# A nanobody against an S4 domain protein

The target is an RNA-binding S4 domain-containing protein from Verrucomicrobiota.

Target sequence: MESVRIDKWLWGTRVYKTRSDATEACRGSAIRHNGIIAKPSAKIRIGDNIVARTKALTRTLHVAGLTEKRVGAGLLSDYFEDQTPESEYEAAREKRENAKVFSHKGAGRPTKKDRRDITRLLGE

Starting nanobody, numbered sequentially rather than by an antibody scheme: QVQLQESGGGLVQPGGSLRLSCAASGDTSNIVITGWYRQSPGKQRELVATINSEGRTNHVYSVKGRFTISRENAKNAWYLQMNSLKPEDTGVYYCHAYAGGRRASWGQGTQVTVSS

Here is the predicted structure of the unmutated complex.
């Protein structure tokens, strides 16, 4: 496999939950491929750079592997090098933690669900 | 582990040229992406160019037509030929290699200064 459609890859690597979400992100100009707004059918190859504006944060990914299938979350580092600035992750995390600080008294230590929610949003 | 060593930086006048070299040693068999990045004072490190194991290159817009990345597989080395240098190209240049599984390697950096 020498190239793959960017919308399939975005879905396969879990940048988006569904193929439709990935396709719509491209059509909505949320995806740059090597600096150029990408059509859903754009072909990407190893070494390419992808910038994806998601709801949670803007991700910067360096293509390290190709897939047309959805891969397990533990394998993602074989498909991209995550080059998103740590400041993007910090800002997203702080927003979630600040929202919890405003919660009504009665919640002590953050629950396991709270931690899962933050992790899920960052892994979108 | 992969170790990377840059060379070729220096001081040059606007319009001049430099050639950066990166030599890789250690476990180089699984490298899938190689490239060059740069960091100007007060700015984040930014991509300059990449080359994959099959020789396909990508250059950011600001350096297209002026910089050329190349690779010499037999020597585990890659190069950045920098022509028509401008003061805004000043920065520390880092070579980079990614082997998958979060195995990224960076050189120590080589200073490039383009002075008017």
């Amino acid at each position: 496999m020498e190239s793959v459609r960017i919308d399939k890859w975005l879905w396969g690597t879990r940048v988006y939950k569904t193929r439709s979400d990935a396709t719509e992100a491209c059509r909505g100009s949320a995806i740059r491929h090597n600096g150029i707004i990408a059509k859903p059918s754009a072909k990407i190859r190893i070494g390419d750079n992808i910038v994806a504006r998601t709801k949670a944060l803007t991700r910067t990914l360096h293509v390290a592997g190709l897939t047309e299938k959805r891969v397990g979350a533990g394998l993602l580092s074989d498909y991209f090098e995550d080059q998103t600035p740590e400041s993007e992750y910090e800002a997203a995390r702080e927003k979630r933690e600040n929202a919890k600080v405003f919660s009504h008294k009665g919640a002590g230590r953050p629950t396991k669900k709270d931690r899962r929610d933050i992790t899920r949003l960052l892994g979108e | 582990q992969v170790q990377l060593q840059e060379s070729g930086g220096g001081l040059v006048q606007p319009g001049g040229s430099l050639r950066l070299s990166c030599a890789a040693s250690g476990d180089t068999s699984n490298i899938v992406i190689t490239g060059w990045y740069r960091q100007s004072p007060g700015k984040q490190r930014e991509l300059v160019a990449t080359i994959n194991s099959e020789g396909r290159t990508n250059h950011v817009y600001s350096v297209k037509g002026r910089f050329t990345i190349s690779r010499e597989n037999a020597k585990n080395a890659w190069y950045l030929q920098m022509n028509s240098l401008k003061p805004e190209d000043t920065g520390v240049y880092y070579c980079h290699a990614y082997a998958g599984g979060r195995r990224a390697s960076w050189g120590q950096g080589t200073q490039v200064t383009v002075s008017s």

All structures and binding effects here come from computation, not from measurement.

## The CDR2 and CDR3 loops

Step 1. The binder's Glu54, in CDR2, has no stable contact with the target. Does swapping Glu54 to Gly strengthen or weaken the complex?

Prediction: It weakens it. Glycine makes no stable contact either, and the nanobody docks differently. The contacts do not explain the loss, though glycine's flexibility may unsettle the loop.

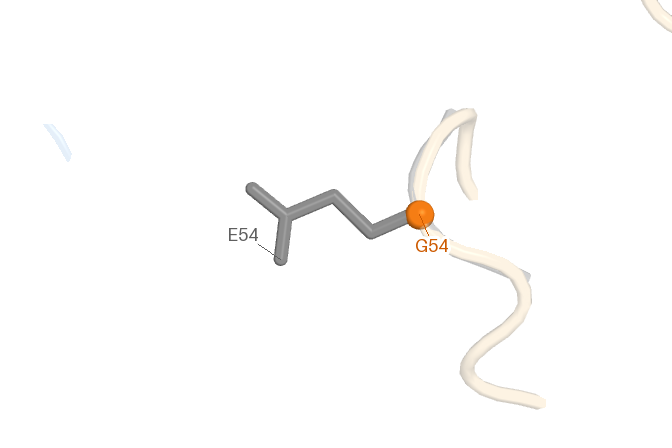
Glu54 to Gly, with the old binder laid onto the new pose, the old side chain gray and the new residue orange; target residues, blue in other close-ups, are too distant to draw. These views use one predicted model apiece and draw its polar contacts as dashes; a bond that most other predictions lack is treated as absent in the text.

Step 2. The binder's Tyr98, in CDR3, rests against target Ala64 and Glu81 and hydrogen-bonds to the backbone of target Ser77. Which binds more tightly, the Tyr98 to Pro variant or the current lead, still the starting design?

Prediction: The current lead, by far. The variant finds no reliable binding position. Proline has neither the aromatic ring nor the hydroxyl, so it probably cannot bridge these target residues.

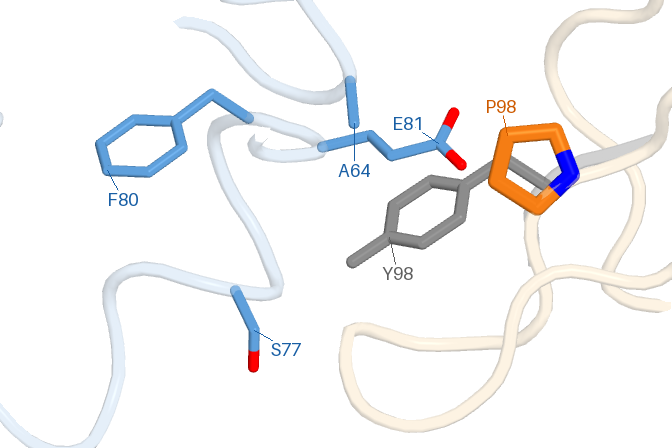
Tyr98 to Pro, laid onto the earlier design's pose, with target Ala64, Ser77, Phe80 and Glu81.

Step 3. The binder's Asn58, in CDR2, hydrogen-bonds to target Asn34 and Asp48. Is binding diminished by swapping Asn58 to Phe?

Prediction: No, it is about the same. The ring lies against target Asn34 and Asn49, and this packing may make up for the lost hydrogen bonds. The swap is not kept.

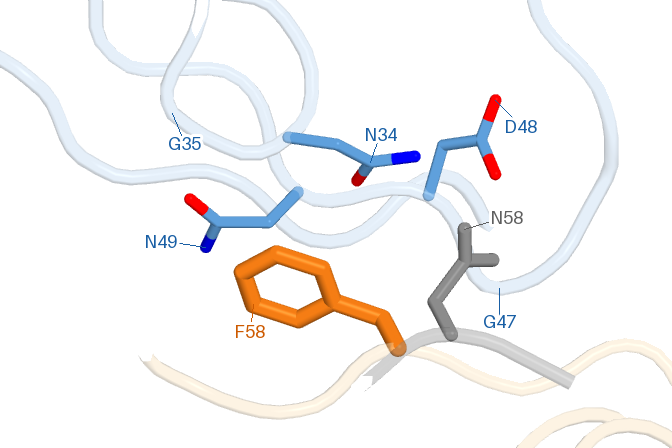
Asn58 to Phe, with target Asn34, Gly35, Gly47, Asp48 and Asn49.

Step 4. The binder thus still has Asn58, bonded to target Asn34 and Asp48. Is binding tighter or looser after swapping Asn58 to Gly?

Prediction: Much looser. The model cannot place this variant with confidence. Glycine offers neither asparagine's hydrogen bonds nor phenylalanine's packing, which suggests that the position needs one or the other.

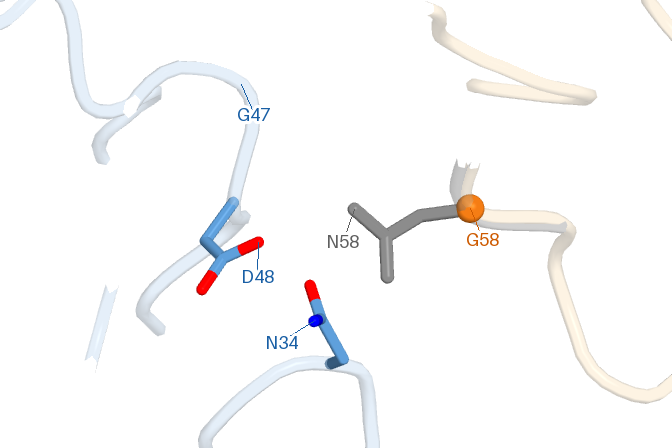
Asn58 to Gly, laid onto the earlier design's pose, with target Asn34, Gly47 and Asp48.

## The surface around target Ala64

Step 5. The binder's Ile33, in CDR1, sits against target Gly47, His62 and Ala64. Is the Ile33 to Phe variant better, worse or tied?

Prediction: Better, and it becomes the current lead. Phenylalanine keeps those contacts and also reaches target Val63 and Glu81. The broader ring probably covers this surface more fully, outweighing two lost hydrogen bonds: binder Tyr37 to target Gln83, and binder Asn58 to target Asp48.

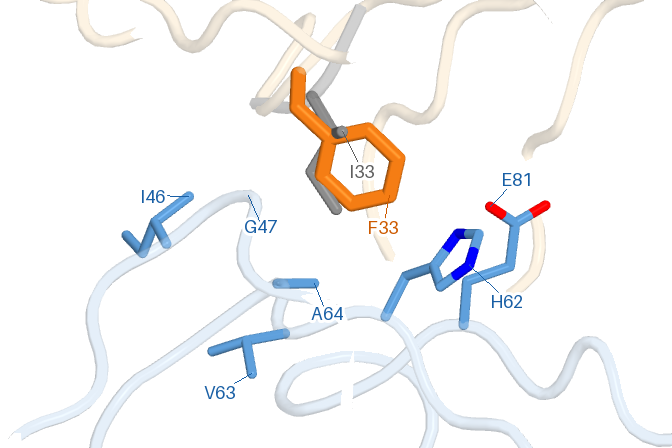
Ile33 to Phe, with target Ile46, Gly47, His62, Val63, Ala64 and Glu81.

Step 6. Next door in CDR1, the binder's Val32 touches Ala64 in a target loop. Would swapping Val32 to Thr make the binder better?

Prediction: Probably not; it looks far worse, and no dependable docking emerges. Threonine is nearly valine's shape but has a hydroxyl in place of a methyl. That polar group may be poorly suited to lying against alanine's nonpolar side chain.

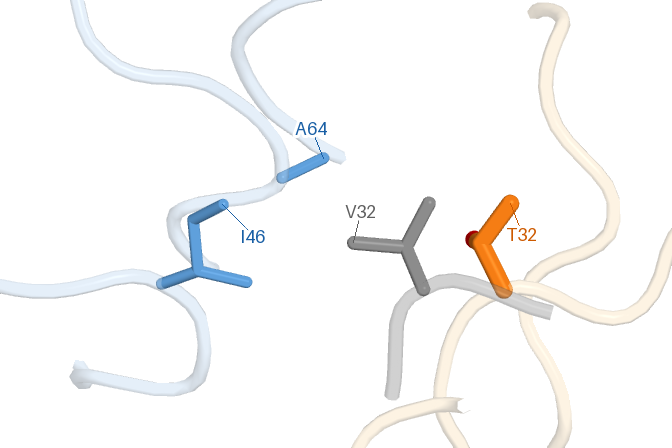
Val32 to Thr, with target Ile46 and Ala64.

Step 7. In the current lead, binder Tyr98 still lies against target Ala64 and Glu81 and bonds to the Ser77 backbone. Does swapping Tyr98 to Phe strengthen or weaken the complex?

Prediction: It weakens it greatly, leaving the binding position uncertain. Only the hydroxyl is removed, so its hydrogen bond to the helix at target Ser77 is likely an important anchor.

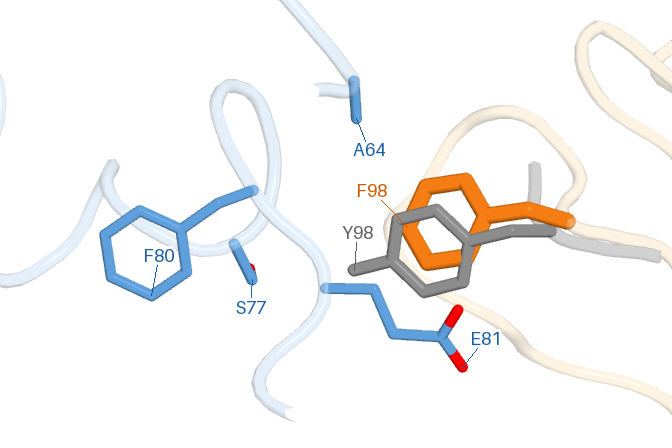
Tyr98 to Phe, laid onto the earlier design's pose, with target Ala64, Ser77, Phe80 and Glu81.

## The target backbone at Gly47, Ser77 and Ile46

Step 8. The binder's Thr50, in CDR2, hydrogen-bonds to the backbone of Gly47 in a target strand. Which binds more tightly, the Thr50 to Asn variant or the current lead?

Prediction: The variant, which takes over as the current lead and carries Phe33 with it. Asn50 keeps the bond to Gly47. Binder Asn58 now bonds to that backbone too and regains target Asp48, while binder Phe33 loses touch with target Val63. The gain may come from a better-arranged hydrogen-bond network across CDR2.

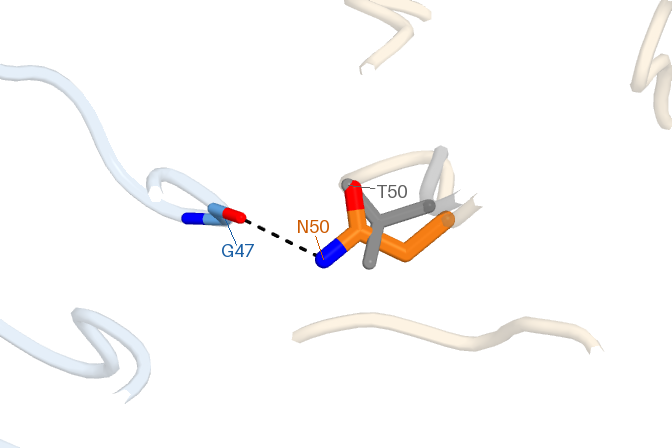
Thr50 to Asn, with target Gly47.

Step 9. Binder Asn58 now bonds to target Asn34, Asp48 and the Gly47 backbone. Is binding diminished by swapping Asn58 to Ser?

Prediction: Yes, sharply. Serine holds only the Gly47 bond. Added packing elsewhere, binder Phe33 on target Val63 and binder Leu47 on target Asn49, does not compensate. Serine seems too short to engage target Asn34, which both asparagine and phenylalanine reach.

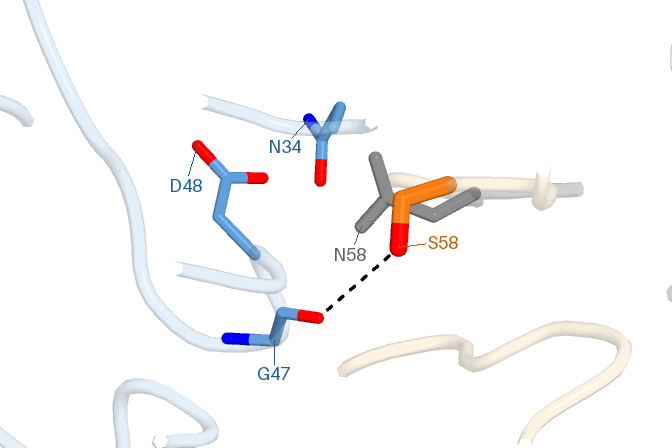
Asn58 to Ser, with target Asn34, Gly47 and Asp48.

Step 10. Binder Tyr98 retains its contacts with target Ala64, Glu81 and the Ser77 backbone. Is binding tighter or looser after swapping Tyr98 to Trp?

Prediction: Far looser, with no convincing bound arrangement. Tryptophan can donate a hydrogen bond, but from a different place on a bulkier ring, so it probably cannot stand in for tyrosine's hydroxyl.

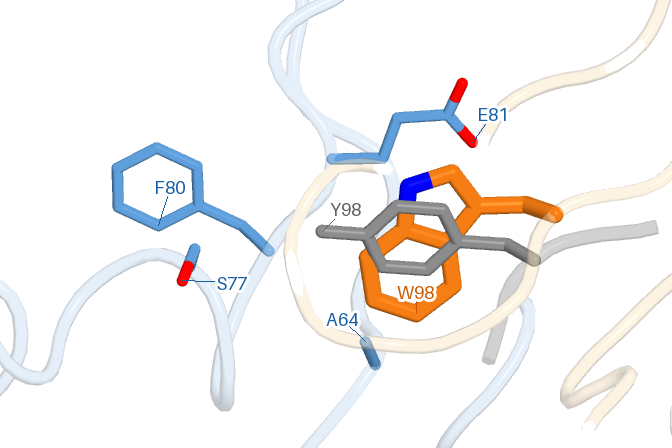
Tyr98 to Trp, with target Ala64, Ser77, Phe80 and Glu81.

Step 11. The binder's Asn52, in CDR2, leans on target Ile46 and hydrogen-bonds to its backbone. Is the Asn52 to Asp variant better, worse or tied?

Prediction: Much worse. Aspartate only grazes Ile46, and binder Asn58 loses its bonds to target Gly47 and Asp48. Asparagine's amide can donate a hydrogen to a backbone carbonyl, whereas a carboxylate cannot, which may explain why the network comes apart.

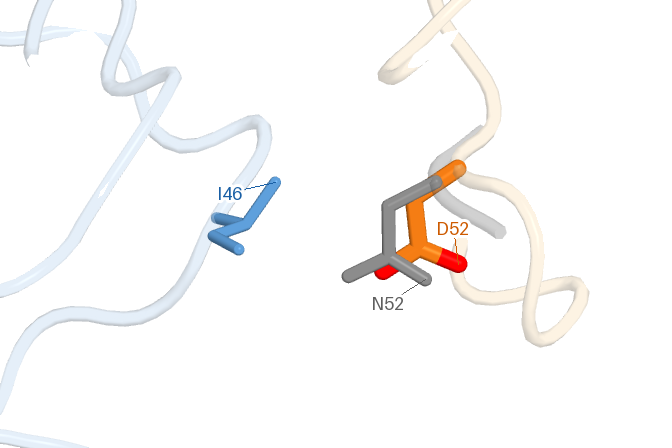
Asn52 to Asp, with target Ile46.

## CDR3 beside the helix at target Ser77

Step 12. Binder Tyr98, set against target Ala64 and Glu81 and bonded to Ser77, now has both Phe33 and Asn50 alongside it in the binder. Would swapping Tyr98 to Phe make this version better?

Prediction: Probably not; it again looks far worse. This time the ring does settle against target Ala64, Phe80 and Glu81, but the Ser77 bond is gone, as is the bond from binder Asn58 to target Asp48. Packing alone apparently cannot replace the hydroxyl.

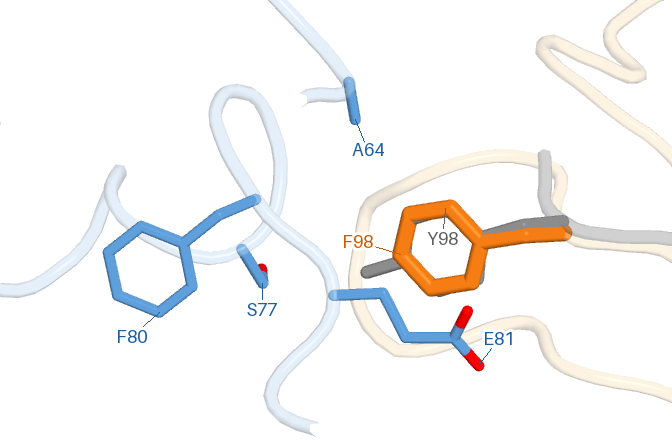
Tyr98 to Phe, with target Ala64, Ser77, Phe80 and Glu81.

Step 13. The binder's Arg102, in CDR3, lies near another positive charge, target Arg116. Does swapping Arg102 to Lys strengthen or weaken the complex?

Prediction: Neither, and the swap is not adopted. Lysine is no longer close to Arg116 and just brushes target Ser77. Both side chains probably contribute little at this spot.

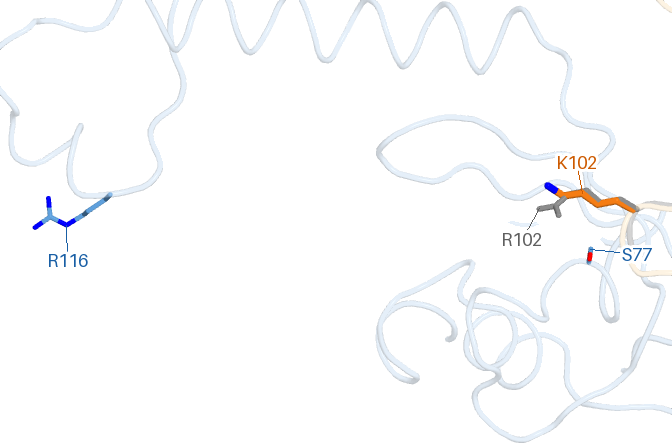
Arg102 to Lys, with target Ser77 and Arg116.

## Charged target residues: Arg45, Asp48 and Asp78

Step 14. The binder's Arg56, in CDR2, forms a salt bridge with target Asp48 and lies against target Arg45 despite their shared positive charge. Which binds more tightly, the Arg56 to Asp variant or the current lead?

Prediction: The current lead, by a wide margin. Aspartate touches Arg45 and forms a salt bridge with it, but the bridge to Asp48 is lost. The original pairing, made by a long side chain, seems to matter more than relieving the repulsion.

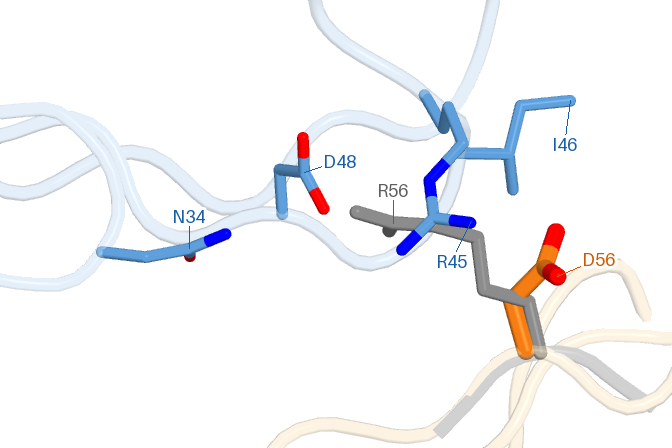
Arg56 to Asp, with target Asn34, Arg45, Ile46 and Asp48.

Step 15. Binder Arg56 therefore remains, paired with target Asp48 and resting on Arg45. Is binding diminished by swapping Arg56 to Thr?

Prediction: Yes, severely. Threonine makes no lasting contact, and the nanobody takes up a different position. Both the negative and the neutral replacement give up the Asp48 salt bridge, which points to it as an anchor.

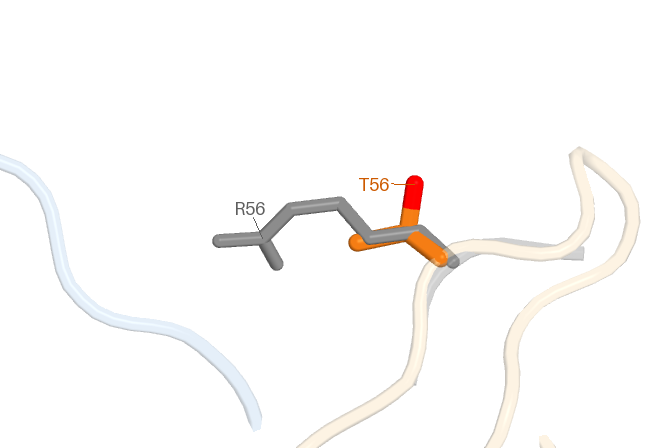
Arg56 to Thr, with the old binder laid onto the new pose and no target residue near enough to draw.

Step 16. The binder's Gly100, in CDR3, only skims target Ser77 and Asp78. Is binding tighter or looser after swapping Gly100 to Pro?

Prediction: Neither, really, so glycine stays. Proline rests on Asp78, binder Phe33 reaches target Val63 and binder Tyr98 reaches target Phe80, but binder Asn58 loses its bond to target Asp48. These changes may roughly cancel.

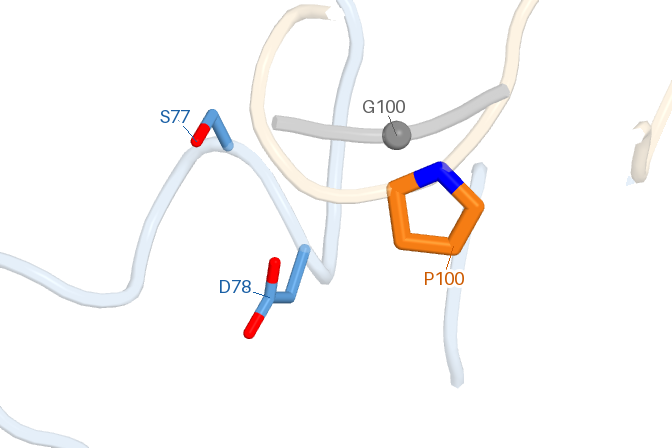
Gly100 to Pro, with target Ser77 and Asp78.

## What this target wants from a binder

The best design carries two swaps, Ile33 to Phe and Thr50 to Asn. It is predicted to bind far better than the starting nanobody, with a confidently modelled interface.

Final sequence: QVQLQESGGGLVQPGGSLRLSCAASGDTSNIVFTGWYRQSPGKQRELVANINSEGRTNHVYSVKGRFTISRENAKNAWYLQMNSLKPEDTGVYYCHAYAGGRRASWGQGTQVTVSS

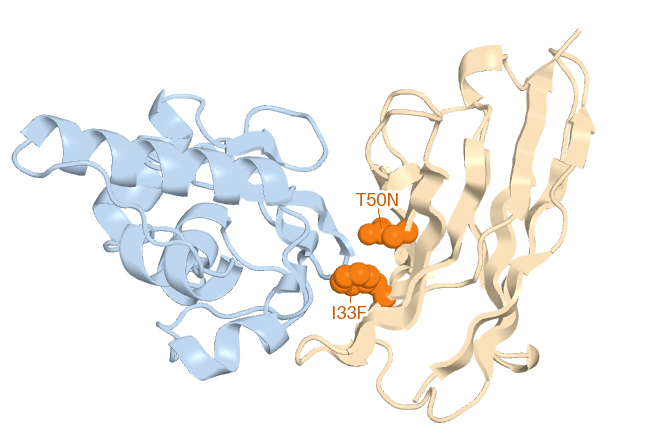
The final complex, with the target pale blue, the binder pale orange and the changed side chains, Phe33 and Asn50, as orange spheres.

Around target His62 and Ala64, the predictions favor nonpolar cover from CDR1: valine at binder position 32 and a broad aromatic ring at 33.

From target Arg45 to Asp48, they favor hydrogen-bonding amides at binder positions 50 and 52, and arginine at 56 to pair with Asp48. Binder position 58 needs to reach target Asn34, which asparagine does and, on the starting design, phenylalanine does about as well.

In CDR3, they favor tyrosine at binder position 98, its ring against target Ala64 and Glu81 and its hydroxyl bonded to the Ser77 backbone. Binder Tyr37, His96 and Gly101 add hydrogen bonds to target His62, Glu81 and Ser77/Asp78 respectively, though no step tests them. Proline at 100 and lysine at 102 are tolerated without gain.

In the binder, the predictions argue against threonine at 32, aspartate at 52, glycine at 54, short side chains at 56 or 58, and replacing Tyr98, even with another aromatic residue.